# Changing a nanobody against an archaeal carrier domain

The target was an archaeal carrier domain-containing protein.

Target sequence: MTDFEDKLLEILSKVLLLEKNAISDDLRRKDFEAWDSMAHLIIVSEIENEFEIFFEDEEVIDLWTVGDIKKVLSTKLSP

Starting nanobody, numbered sequentially like the target: QVQLVESGGGLVQPGGSLRLSCAASGFTISSNNMGWYRQAPGKQRELVARFFRMLIAIYADSVKGRFTISGDNAKNTVYLQMNSLKPEDTAVYYCNALVPSESDPDRIYSYWGQGTQVTVSS

Backbone model:
């Protein structure tokens, strides 16, 4: 597990009230009731603050799974 | 109906200051994500600052220490205070809001203002 992935899982665990080991890349905000739009905006803001990066508005709207978040985040951390 | 109206742009000399305003209607700024973007001629639009529910402010590296985002709940208005302006800050500045749907718990809408021109030139 990479350092940024562990920090990401901490954010997701806190906001979604899941243990880290219950958070898979396939977890999808459309299919998980606790991950509604408000929780999603909290998650995005926590990530932006933690990693000092920005998501574009289209990225925020189109991030559906944990895997989606990992991919976009890794791109922004590895310019 | 959601609307965002920017104002406060203008012509200013290098080293000067401007304060941009974004008056919001149809939602409350304290409950949503607000942002300022800018677009210079011939360039792609870039994020300048994001303001999460008036609690967390995040800035692009190019403006850190010079620009400050803030809000006034009573006026439902977000501000961008721009200090130590440089010619590179010349752009149209746009206000953006990410607003969750009230009827669909998974839908988020992106709203944009019409923009306000900032020109930094001697």

All structures and binding changes described here were computational predictions, not experimental observations.

## Around the target's S37 and L41

The first variant, I56→G + P100→A, scored far below the starting nanobody. In CDR3, P100 had rested against the target's S37 and L41, while I56 in CDR2 had no steady partner. No reliable pose emerged. Shrinking P100 may have removed useful packing, although glycine could also have loosened CDR2.

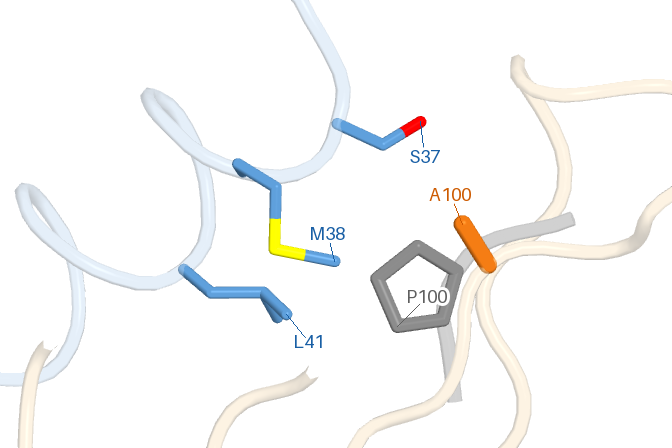
P100→A beside target S37, M38 and L41, with the old side chain gray, the new one orange and target residues blue. The close-ups each come from a single predicted structure, whose polar contacts are dashed; the text goes by what most predictions agree on, which may be fewer bonds.

D104→L + P105→Q, both in CDR3, was predicted to be strongly deleterious. D104 had only grazed the target's S37, but P105 had hydrogen-bonded to it through the backbone. The variant could not be placed with confidence. Proline restricts backbone shape, so it may have held the loop ready for that bonding.

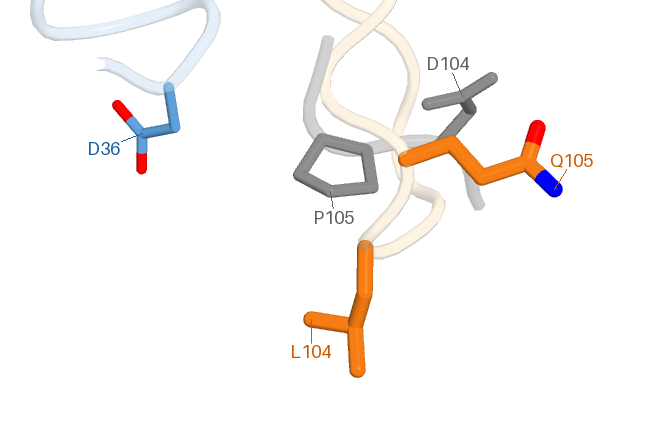
D104→L + P105→Q near target D36, overlaid on the earlier pose.

In CDR2, F52→L + R53→W was predicted to be neutral. F52 had covered the target's L41, I42 and S45, whereas the smaller leucine reached only S45. Tryptophan kept position 53's contact with target M38 and extended to L41, perhaps offsetting the loss. The starting sequence was retained.

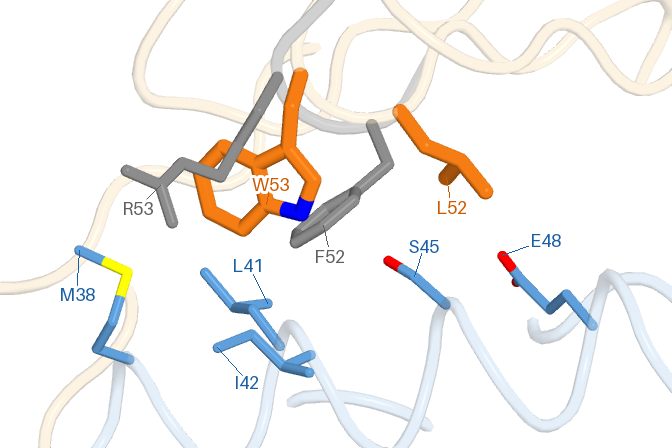
F52→L + R53→W with target M38, L41, I42 and S45.

## CDR3 and the target's loops

L55→I + D106→Y scored above the start and became the parent sequence. Neither side chain at CDR2 position 55 held a steady contact. In CDR3, tyrosine preserved D106's backbone hydrogen bond to target R29 and its packing with K30 and W64, and added W35 and D36. A broad aromatic ring plausibly suited this tryptophan-containing surface, though the two changes were not separated.

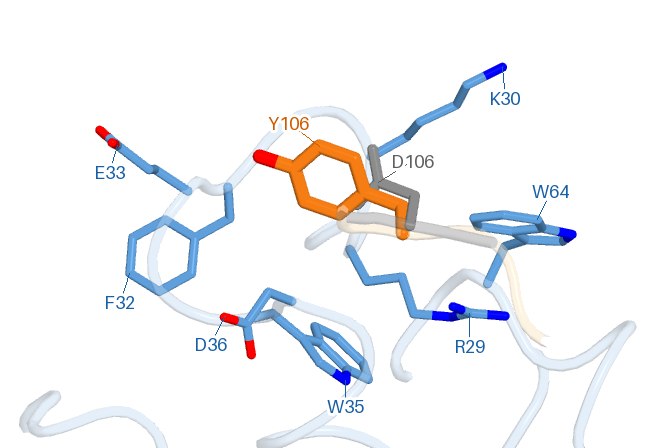
D106→Y among target R29, K30, W35, D36 and W64.

I56→A + P100→K fell far below the parent sequence. The binder's I56 had by now settled against target N49, and P100 still lay on S37 and L41. With no dependable pose, the cause was uncertain, but a charged lysine would be an awkward neighbor for the nonpolar L41.

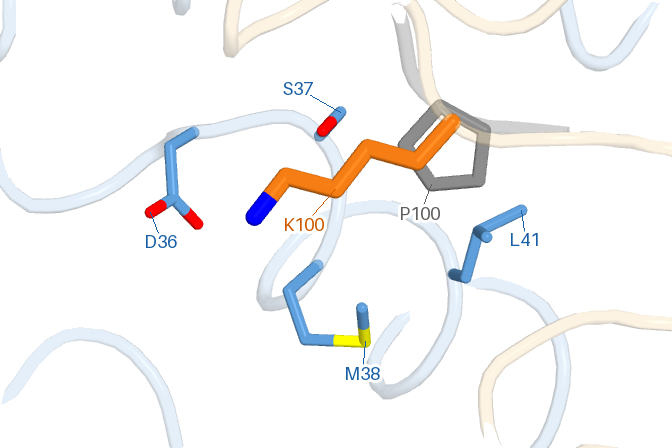
P100→K near target S37, M38 and L41, overlaid on the earlier pose.

The CDR3 pair L98→M + Y106→N was predicted to be deleterious. Methionine kept L98's contacts with target L41 and V60 but lost D57, and asparagine gave up W35 and D36. The pose also shifted: the binder's R50 lost its salt bridge to target E48 and its L47 left F54, while framework Y37 took up contact with both target residues.

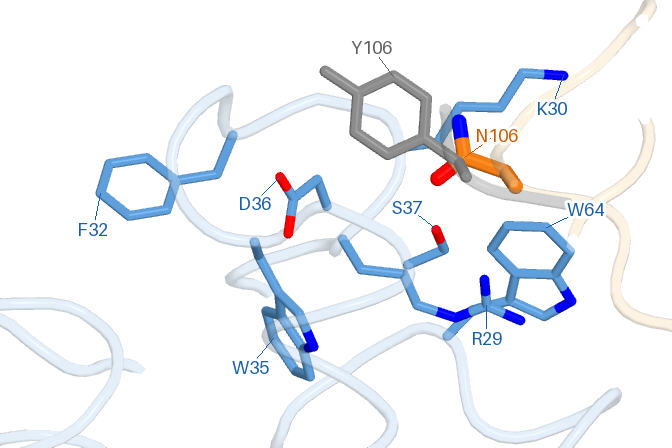
Y106→N, from the paired variant, beside target K30, W35, D36 and W64.

Y59→N + S110→G also scored below the parent sequence. CDR2 position 59 only brushed target F54 with either side chain. In CDR3, S110 had packed against and hydrogen-bonded to target D57, whereas glycine merely grazed I61. Losing the hydroxyl seemed the likelier cost, despite a new contact between binder L98 and target I61.

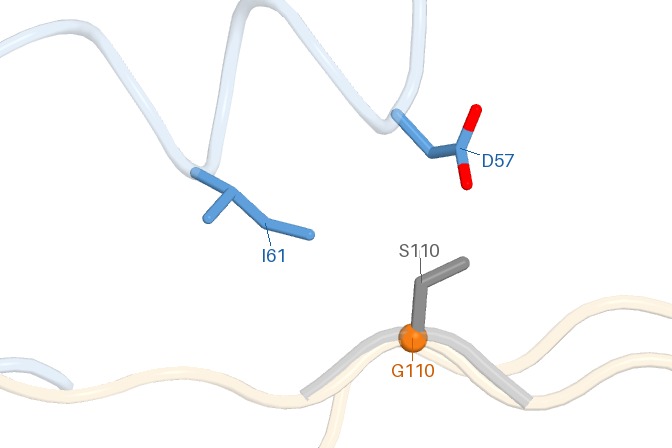
S110→G near target D57 and I61.

The prediction for R53→L + S110→K was deleterious. Leucine maintained position 53's packing on target M38. Lysine stayed against target D57 and formed a salt bridge to E58, but lost serine's hydrogen bond. The binder's W112 left D57 as its Y37, R50 and N96 engaged it, and its I108 left target H40. The new charge pairs apparently did not compensate for this rearrangement.

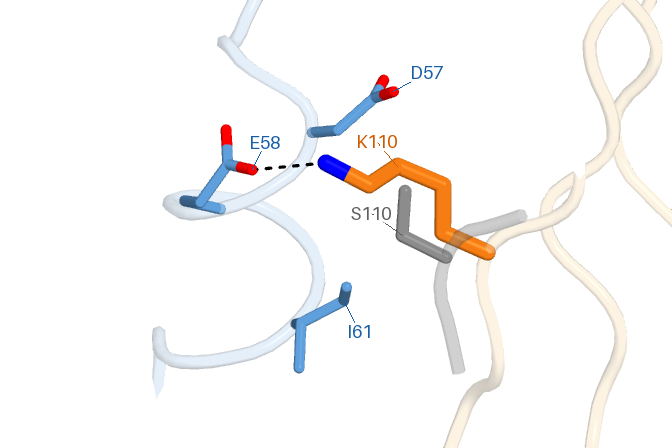
S110→K with target D57, E58 and I61.

On its own, Y106→N scored below the parent sequence. Asparagine retained the backbone bond to target R29 and contact with K30 and W64, but could not reach W35 or D36. Binder R107 gained a backbone bond to target S37. This single change established a predicted preference for tyrosine over asparagine, probably because the ring covered more surface.

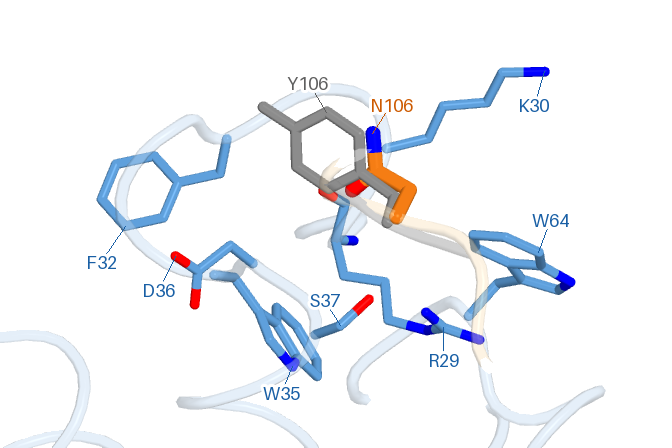
Y106→N alone, beside target R29, K30, W35, D36 and W64.

## Along the target's L41 to F54 stretch

I56→G + I58→N in CDR2 was predicted to be beneficial and was carried forward. Glycine gave up target N49, while asparagine kept F54 but lost I58's packing on E48 and N49. The binder's I55 gained target S45, although its N33 and R53 slipped from L41 and M38. These contacts did not readily explain the gain. Since G56 was tolerated here, P100→A became the stronger suspect in the first variant.

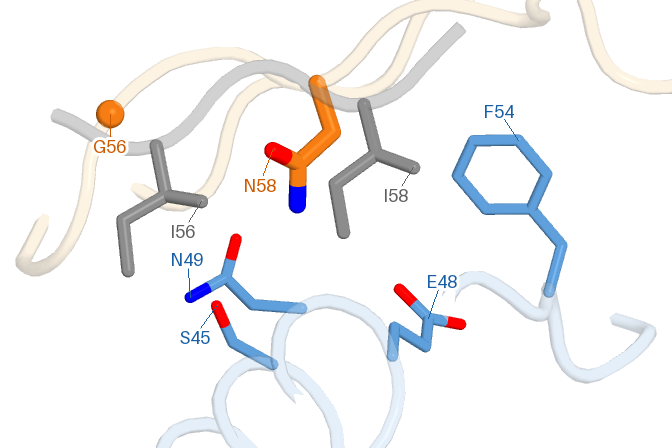
I56→G + I58→N near target S45, E48, N49 and F54.

R50→L + N58→L scored far below the new parent sequence. R50 in CDR2 had packed on target E48, formed a salt bridge with it and hydrogen-bonded to the F55 backbone. Leucine can form neither bond, and it only skimmed S45. The nanobody adopted a different pose, with position 58 moving from target F54 to M38 and L41, which suggested that a polar anchor had been removed.

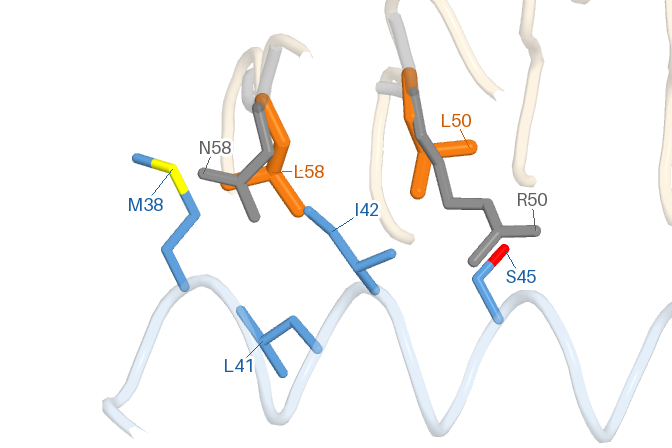
R50→L + N58→L near target M38, L41 and S45, with the old binder overlaid on the new pose.

The single CDR1 change N33→L was predicted to be beneficial, giving the next parent sequence. Asparagine had been making only glancing contact with target L41, whereas leucine packed against it, a natural match between nonpolar side chains. The binder's N58 also gained hydrogen bonds to the backbone of target E48 and I53, so better seating of CDR2 may have contributed.

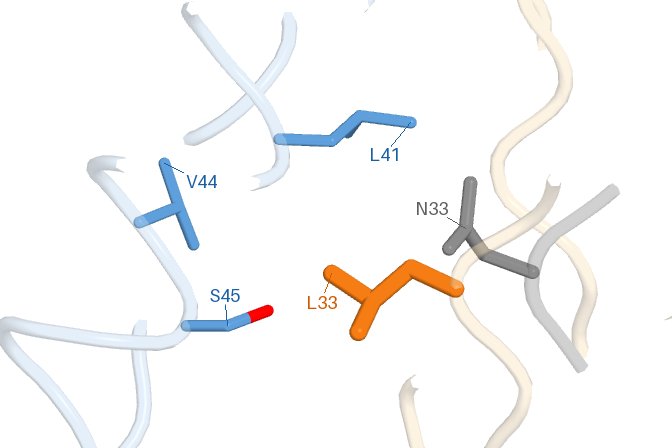
N33→L with target L41, V44 and S45.

I55→Y + P100→A scored below that parent sequence. Tyrosine traded I55's packing on target S45 and E46 for I42 and a backbone hydrogen bond to N49, while binder M54 lost I42. Alanine scarcely reached target S37 and L41, which proline had covered. Backbone bonds from binder Y106 and R107 to S37 appeared, but apparently could not offset the lost packing.

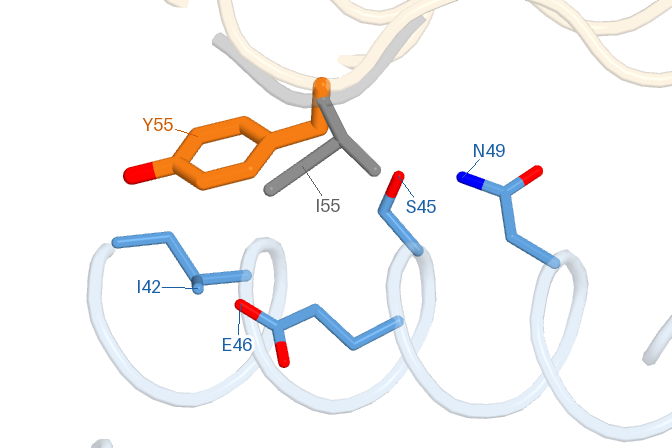
I55→Y beside target I42, S45, E46 and N49.

Y59→L + L98→I came out neutral in the prediction and was not kept. Position 59 remained marginal to target F54, and isoleucine met D57 and V60 just as leucine had. Elsewhere, the binder's Y106 and R107 gained hydrogen bonds while its R50, N58 and I108 lost some contact. The similar size and chemistry at position 98 probably made that swap easy to accommodate.

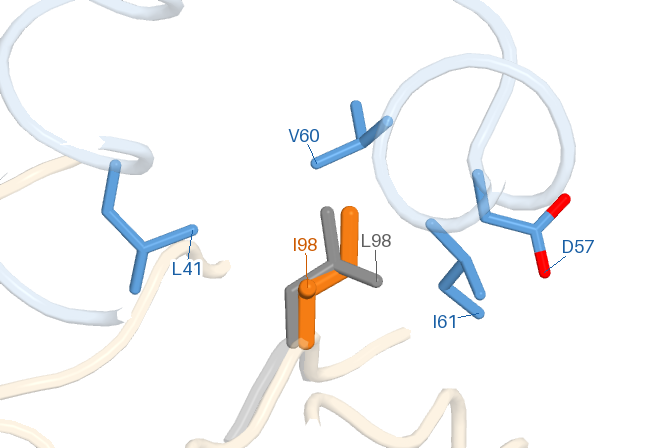
L98→I near target L41, D57, V60 and I61.

## The target's acidic patch and M38

R50→K + P100→I scored above the parent sequence and replaced it. Lysine reproduced arginine's packing on target E48 and F54, its E48 salt bridge and its bond to the F55 backbone. Isoleucine kept target S37 and L41 and added M38, making extra nonpolar packing a plausible, though unisolated, source of the gain. Binder Y106 exchanged its hydrogen bond to target R29 for one to E33, R107 bonded to S37, and I108 left H40.

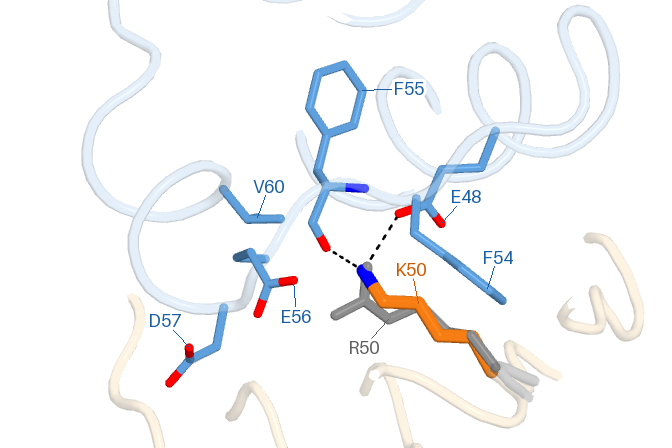
R50→K with target E48, F54 and F55.

I100→Y + S110→M was predicted to be strongly deleterious. Tyrosine held target S37 and M38 but lost L41. Methionine spread over target D57, E58 and I61 without serine's hydrogen bond. Around D57, the binder's R45 lost a salt bridge while its Y37 and K50 gained contacts, and Y106 lost its bond to target E33. Either larger side chain could have disturbed the fit.

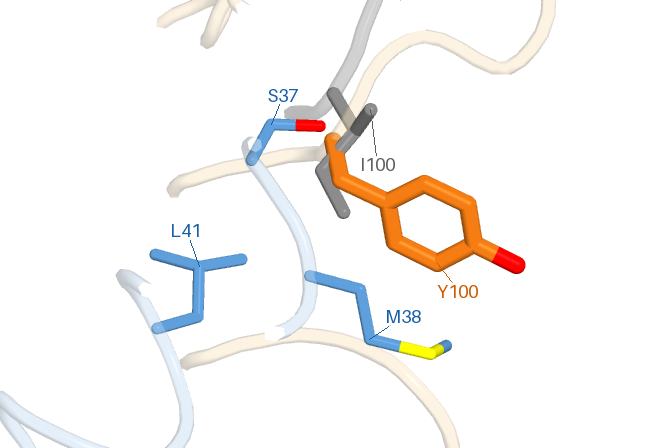
I100→Y beside target S37, M38 and L41.

K50→A + P105→L landed far below the parent sequence and yielded no trustworthy pose. Alanine could not supply lysine's bonds to target E48 and F55, and leucine removed the proline whose backbone had bonded to S37. Both positions had featured in earlier large drops, but always with a second change, so their shares remained unresolved.

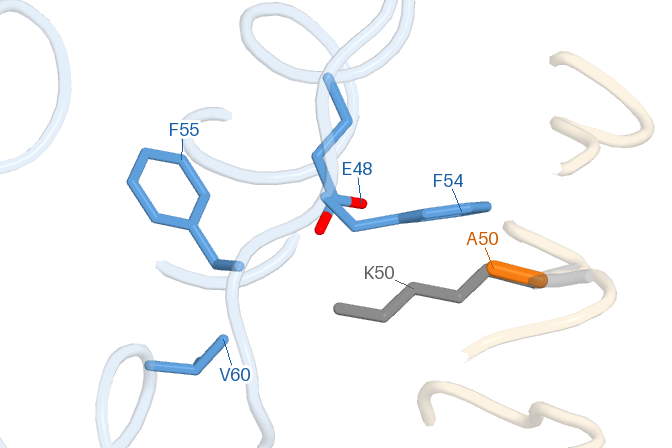
K50→A near target E48, F54 and F55, overlaid on the earlier pose.

Y109→Q in CDR3 was predicted to be neutral and was not adopted. Both side chains only brushed target I61, suggesting that this position contributed little directly.

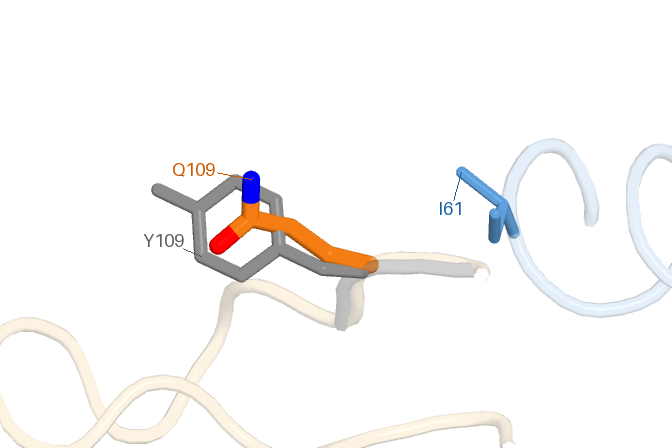
Y109→Q near target I61.

S31→M in CDR1 scored level with the parent sequence, which stayed in place. Methionine packed against target M38, which serine had just grazed, and binder Y106 regained its backbone bond to target R29. The added contacts brought no clear predicted benefit.

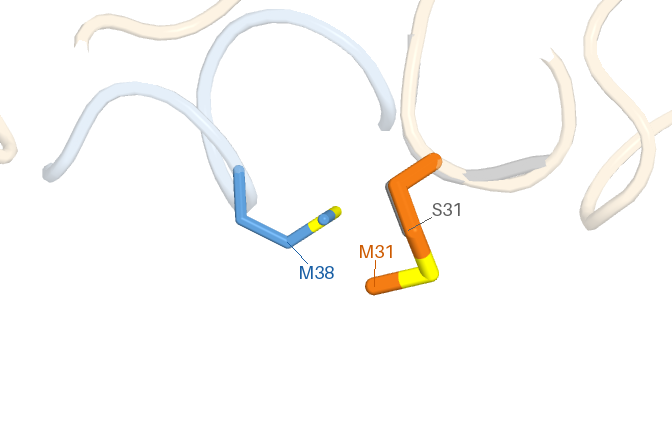
S31→M beside target M38.

## The whole interface

The best design carried N33→L + R50→K + L55→I + I56→G + I58→N + P100→I + D106→Y. It scored far above the start, with a confidently predicted interface.

Final sequence: QVQLVESGGGLVQPGGSLRLSCAASGFTISSNLMGWYRQAPGKQRELVAKFFRMIGANYADSVKGRFTISGDNAKNTVYLQMNSLKPEDTAVYYCNALVISESDPYRIYSYWGQGTQVTVSS

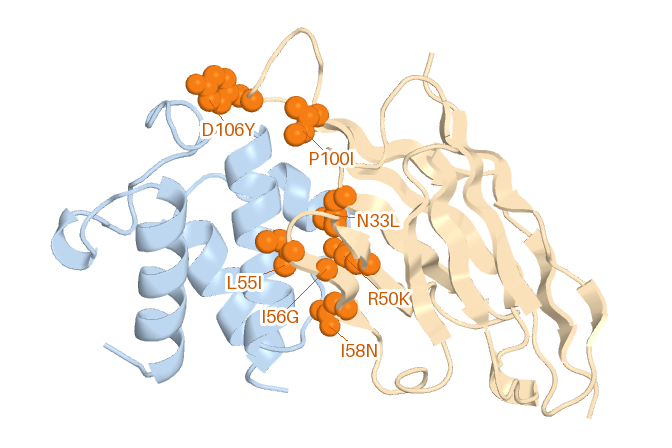
The final complex, with the target pale blue, the binder pale orange and changed side chains as orange spheres.

The predictions favored nonpolar cover for the target's M38, L41 and I42, supplied by binder L33, F52 and I100, with L98 and I108 extending it toward target V60 and I61. At binder position 100, isoleucine appeared to fit best, while alanine, lysine and tyrosine occurred only in lower-scoring variants. Position 106 favored a broad aromatic side chain against target K30, W35 and D36.

Around that packing, the models favored specific polar partners: a positive side chain at binder position 50 for target E48 and the F55 backbone, N58 for the E48 and I53 backbone, and a small hydroxyl at 110, alongside W112, for target D57. They also supported keeping P105, whose backbone bonded to target S37.

The changes to avoid, mostly inferred from paired variants, were removing the charge at binder position 50, replacing P105, shrinking Y106 to asparagine, and swapping S110 for glycine or a long side chain. Changes at the binder's peripheral positions 31 and 109 offered little predicted gain.